# A minibinder for a Fusarium DUF2293 protein

Let us begin with a tryptophan, set close to histidines on one helix of our target, a DUF2293 domain-containing protein from Fusarium. Around it lay nonpolar side chains, basic residues and a polar loop. Against this surface stood a helical minibinder of 82 residues.

Target sequence: MGKTPRLRKAVCVPSKDSIPAGYGRLEQGNAYLTLNCRRQATEQKKPYYQWQENGRQVMAFPNDILKPVKKAESSSRARRRRAVQQSDRKLRDEFLAAMQERYPGMPRRERLALAKIQMEKGQNRIARSRTMPMEQRVVVAVKAHAWHVQKNGGDKTQKNLRAWRGAEKDG

Starting binder: LHMSEENLDSLVREVIDVFFKTYDKDPKKAKKEIRKIVKKYMKKALKEAGDEGDPDEDEVEELVNNLIDLLIQFQKHPPISQ

Every structure and binding effect here was computed, and only experiments could confirm them. Each mutant was compared with the working design, the best one up to that point. All substitutions were in the binder.

## F20→N

F20→N scored above the starting design and became the working design. The phenylalanine, on helix 1, had rested against target H148 and K151, whereas the asparagine made no lasting contact. Lost contacts hardly explain a gain, though perhaps this edge of the site suited a smaller, polar group.

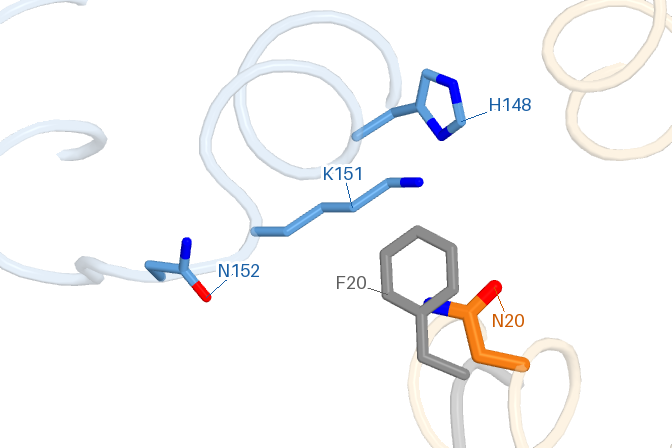
F20→N near target H148, K151 and N152, with the old side chain gray, the new one orange and target residues blue. The close-ups each come from a single predicted structure, whose polar contacts are dashed; only those that persist from model to model count as bonds in the text.

## I16→M and L71→G

The calculation favored I16→M with L71→G, and we kept both. On helix 1, isoleucine had touched target W147; the longer, flexible methionine reached A144 too. Position 71, on helix 3, held no contact either way. Nonpolar contacts also appeared with target V140, A141 and M132, although binder D9 lost a hydrogen bond to W147. Closer packing may have helped, but neither substitution was tested alone.

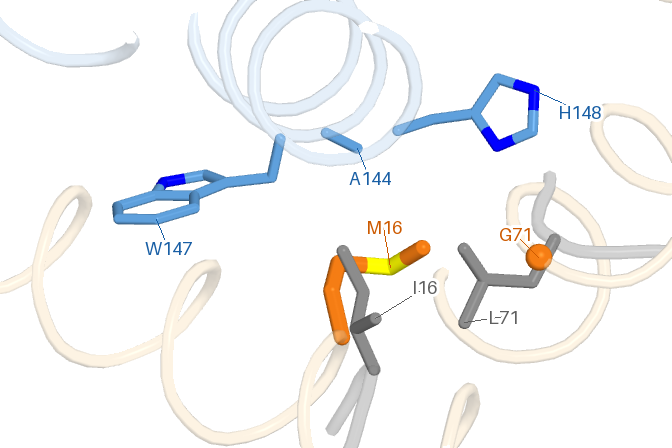
I16→M and L71→G, with target A144, W147 and H148.

## N65→K and L70→M

Together, N65→K and L70→M on helix 3 scored below the working design and were dropped. Lysine met target N124, as asparagine had. Methionine kept leucine's partners, I126, A141 and A144, and added Q118 and V140, but binder F74 lost touch with I117. The longer chain may have unsettled its neighbor, or the added positive charge may have suited this basic surface poorly.

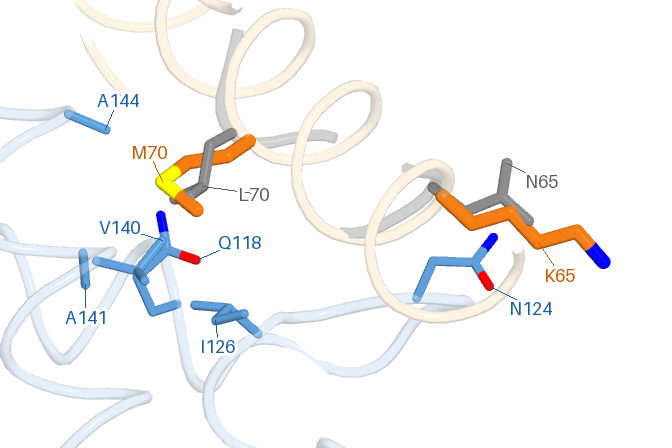
N65→K and L70→M, with target Q118, N124, I126, V140, A141 and A144.

## R13→V and D51→I

With R13→V and D51→I, the binder was more likely to bind, by the model, so both were carried forward. On helix 1, arginine had lain against target W147, which valine only grazed. The loop aspartate had hydrogen-bonded to T34 and the backbone of G29 and N30; isoleucine let that patch go. Those bonds were evidently dispensable, but the contacts leave the gain unexplained.

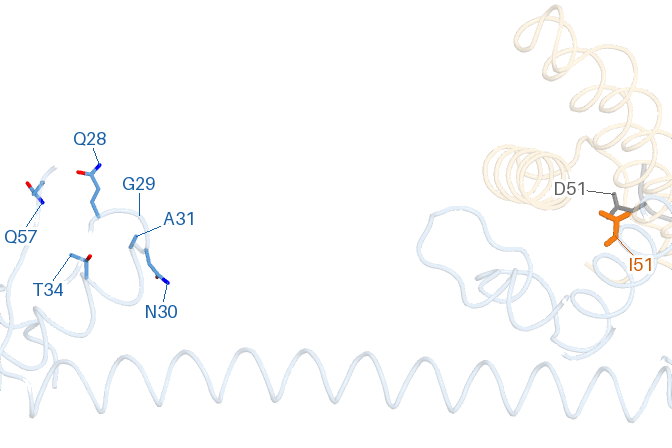
D51→I, with target Q28, G29, N30, A31, T34 and Q57.

## N66→Q

N66→Q was strongly disfavored by the calculation, and the asparagine stayed. From helix 3, it had hydrogen-bonded to the backbone of target N124 while touching I126. Glutamine touched N124, I126 and S129 without that bond, and binder E62 lost its own bond to S129. The same amide, one carbon farther out, apparently no longer fitted the loop.

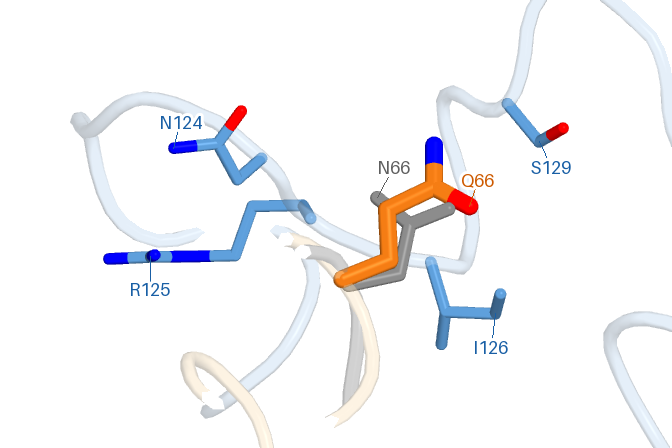
N66→Q, with target N124, R125, I126 and S129.

## L8→Y and E59→Q

The mutant carrying L8→Y and E59→Q scored far below the working design and was set aside. On helix 1, leucine had touched target Q136 and V139. Tyrosine added V140, K143 and a hydrogen bond to Q136, while binder M16 lost A144. Position 59, on helix 3, gave up its charge but still met T131. The larger ring may have displaced helix 1, though the lost charge could also have mattered.

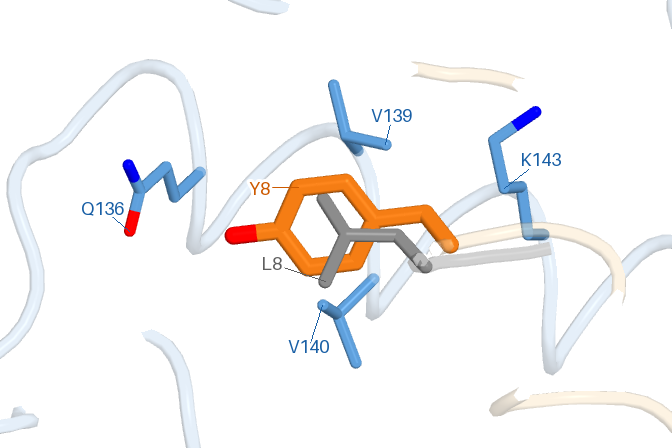
L8→Y, with target Q136, V139, V140 and K143.

## L67→K and F74→H

L67→K with F74→H, both on helix 3, left the binder much less likely to bind, by the model, and neither was kept. L67 had only brushed target V140, but F74 had nestled among L114, I117, A144, H145 and H148. The mutant could not be placed reliably, so its contacts were unknown. Putting a charge and a polar ring against largely nonpolar surface was a plausible cause.

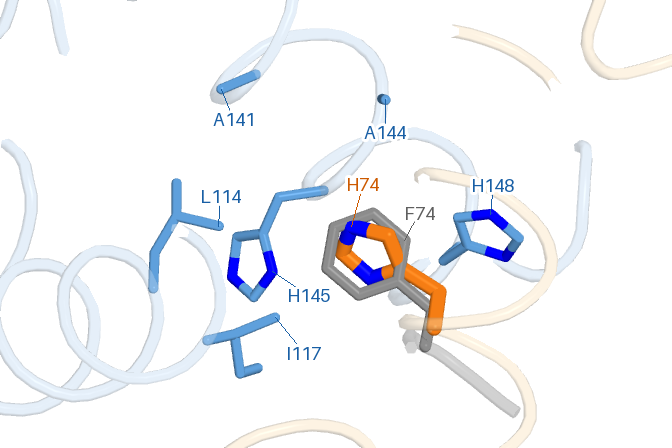
F74→H, with target L114, I117, A141, A144, H145 and H148.

## D69→W and F74→S

The calculation heavily disfavored D69→W with F74→S, and we discarded the pair. At position 69 on helix 3, tryptophan gained target I117 and Q118 but forfeited aspartate's salt bridge to R125. Serine kept the backbone hydrogen bond to H148 but lost phenylalanine's other partners. Either the broken charge pair or the vacated pocket could have been responsible.

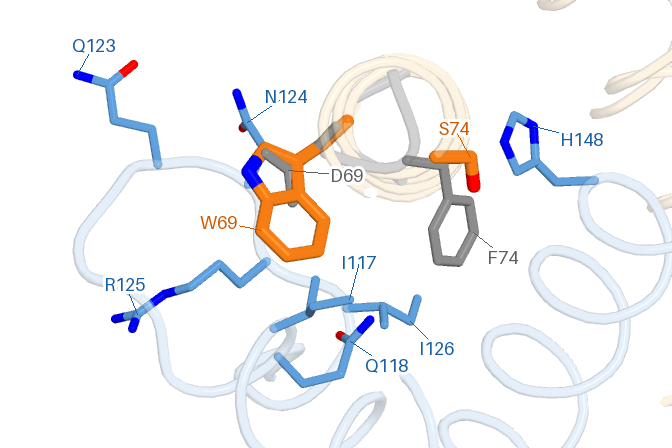
D69→W and F74→S, with target I117, Q118, Q123, N124, R125, I126 and H148.

## E62→N

E62→N scored about level with the working design, which stayed as it was. This helix 3 glutamate had formed a salt bridge with target R130 and hydrogen bonds along S129 to T131. The shorter, neutral asparagine retained none of them. Perhaps they were worth little in competition with water, or a new bond from binder D17 to W147 compensated.

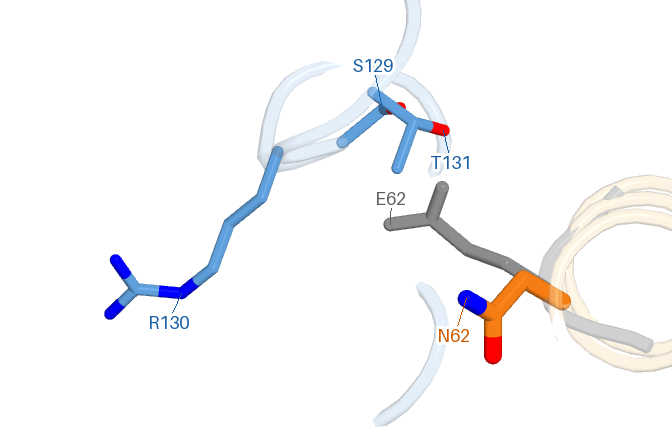
E62→N, with target S129, R130 and T131.

## E5→M

By the model, E5→M made binding less likely, so glutamate remained. Near the start of helix 1, it had formed salt bridges with target R102, K143 and R165. Methionine merely leaned on R102 and V139, which probably could not repay the loss of charge pairing.

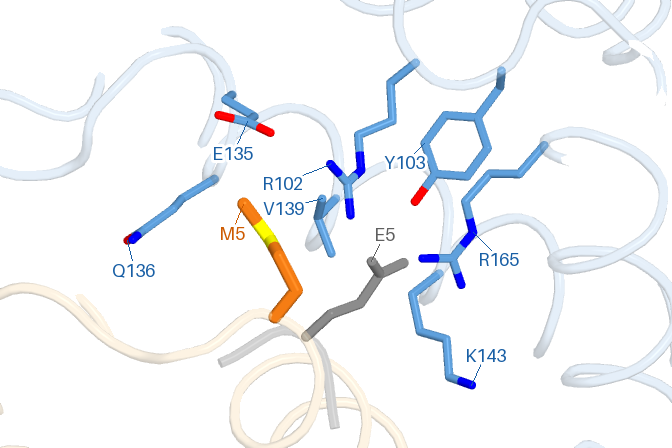
E5→M, with target R102, Y103, E135, Q136, V139, K143 and R165.

## N66→F and H77→W

Combining N66→F and H77→W gave a mutant that scored far lower and went no further. Phenylalanine touched target I126 and V140 but could not make the bond to the N124 backbone. In the binder's tail, tryptophan spread over A113, L114, I117 and H145, giving up histidine's hydrogen bond to E120. Binder N65 and D69 also lost contact with N124, suggesting that added bulk had loosened the hold on that loop.

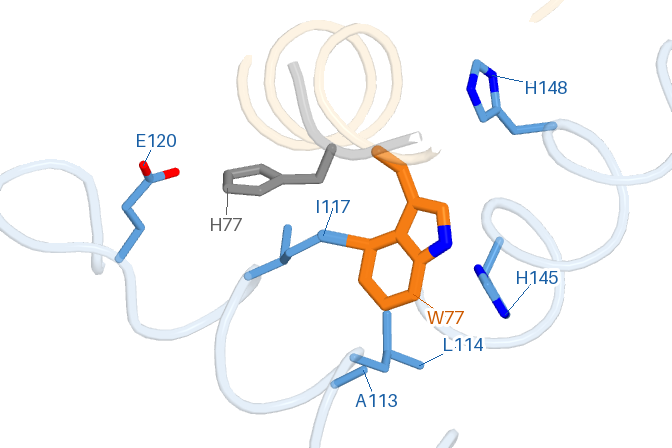
H77→W, with target A113, L114, I117, E120, H145 and H148.

## L8→Y and V13→I

L8→Y paired with V13→I was sharply disfavored, and the working design stood. Tyrosine again hydrogen-bonded to target Q136 and reached V140 and K143, while isoleucine met W147 more fully than valine had. These extra contacts did not explain the drop. Suspicion fell on the tyrosine, shared with an earlier poor mutant, but it was never isolated.

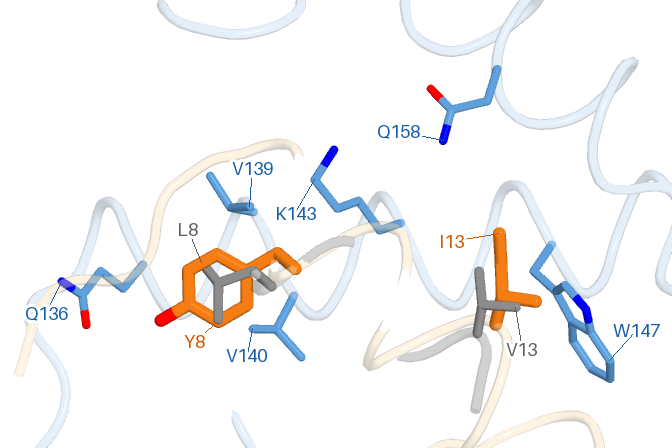
L8→Y and V13→I, with target Q136, V139, V140, K143, W147 and Q158.

## V64→A and I80→P

V64→A with I80→P scored higher and became the working design. Position 64, on helix 3, made no sustained contact before or after. In the tail, proline kept target E110 and A113 and traded R109 for H145. Along helix 1, some contacts faded, while V13 reached target G153 and D17 bonded to W147. Proline may have steadied the tail, though alanine could share the credit.

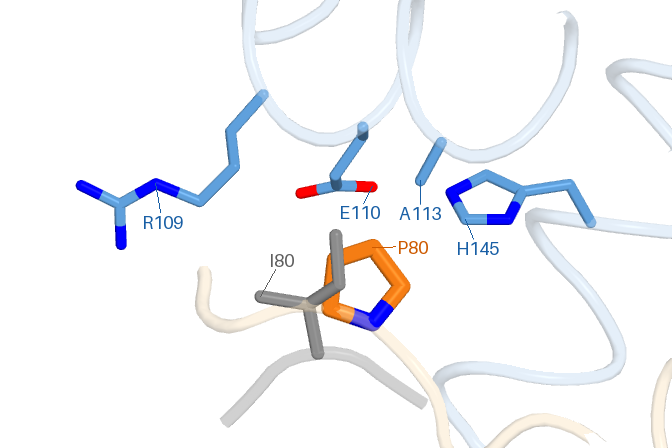
I80→P, with target R109, E110, A113 and H145.

## L63→Q

L63→Q made the binder far less likely to bind, by the model, and leucine was retained. It had rested on target M132 from helix 3. Glutamine instead hydrogen-bonded to S129, and both the N66 bond to the N124 backbone and the D17 bond to W147 disappeared. A modest nonpolar contact seems to have helped position the wider interface.

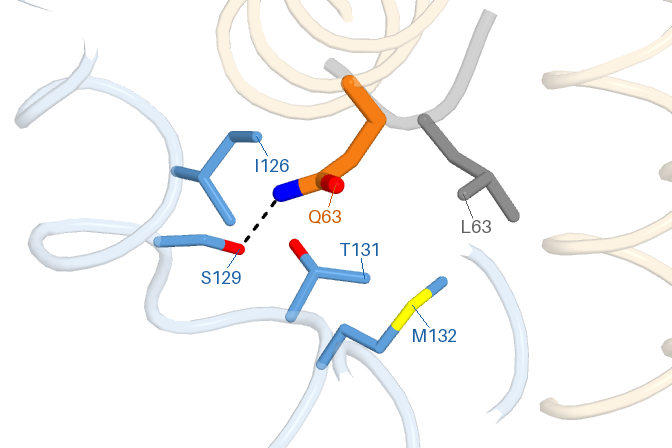
L63→Q, with target I126, S129, T131 and M132.

## L67→M and P78→A

The calculation neither favored nor disfavored L67→M with P78→A to any clear degree, so they were not adopted. Methionine met target V140 more fully than leucine, while alanine, like proline, just skimmed H148. Binder H77 lost its backbone bond to H148, and P79 lost V149. Gains on helix 3 may have offset losses in the tail.

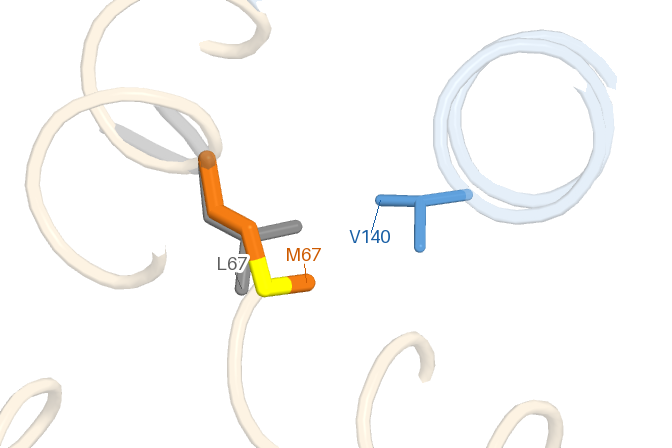
L67→M, with target V140.

## E5→R and V13→A

E5→R with V13→A scored far below the working design, and both were dropped. Arginine abolished the salt bridges and set a positive charge beside target R165. Alanine touched W147 instead of G153, and binder D17 lost its bond to W147. Repulsion was the likeliest explanation, although alanine's part could not be separated.

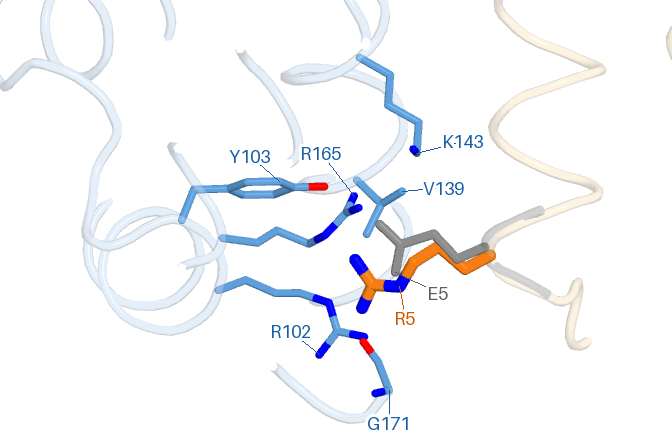
E5→R, with target R102, Y103, V139, K143, R165 and G171.

## E5→D

E5→D scored about the same as the working design, which kept its glutamate. Aspartate preserved the salt bridges to target R102, K143 and R165, though it no longer lay along K143. Set beside methionine and arginine, this suggested that negative charge mattered more here than length.

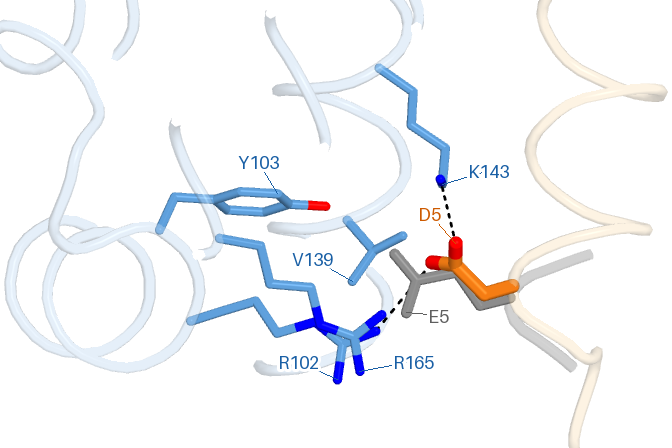
E5→D, with target R102, Y103, V139, K143 and R165.

## The resulting design

The best design carried R13→V, I16→M, F20→N, D51→I, V64→A, L71→G and I80→P. It scored far above the start, with a confidently predicted interface.

Final binder: LHMSEENLDSLVVEVMDVFNKTYDKDPKKAKKEIRKIVKKYMKKALKEAGIEGDPDEDEVEELANNLIDLGIQFQKHPPPSQ

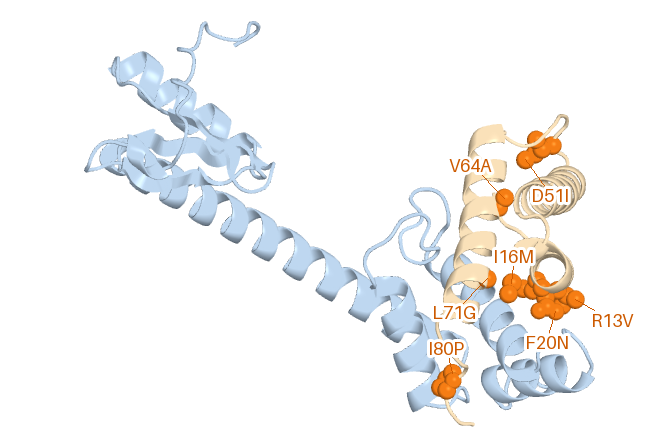
The whole final complex, with the target pale blue, the binder pale orange and side chains that differ from the start as orange spheres.

## What this target wants

So what did the predictions favor? Helix 1 and helix 3 carried most of the interface. Single substitutions pointed to an acid at binder position 5 facing target R102, K143 and R165, a nonpolar leucine at 63 against M132, and asparagine at 66 bonding to the N124 backbone. Asparagine was preferred to phenylalanine at 20, and the glutamate at 62 was replaceable.

Paired substitutions gave softer support for leucine at 8, methionine at 16 beside target W147, an acid at 69 facing R125, phenylalanine at 74 between L114, I117 and A144, and proline at 80 near H145.

The predictions argued against neutralizing or reversing the charge at 5, enlarging 66, and making the nonpolar face of helix 3 more polar. Extra bulk often added contacts while lowering predicted binding, so fit appeared to matter more than reach.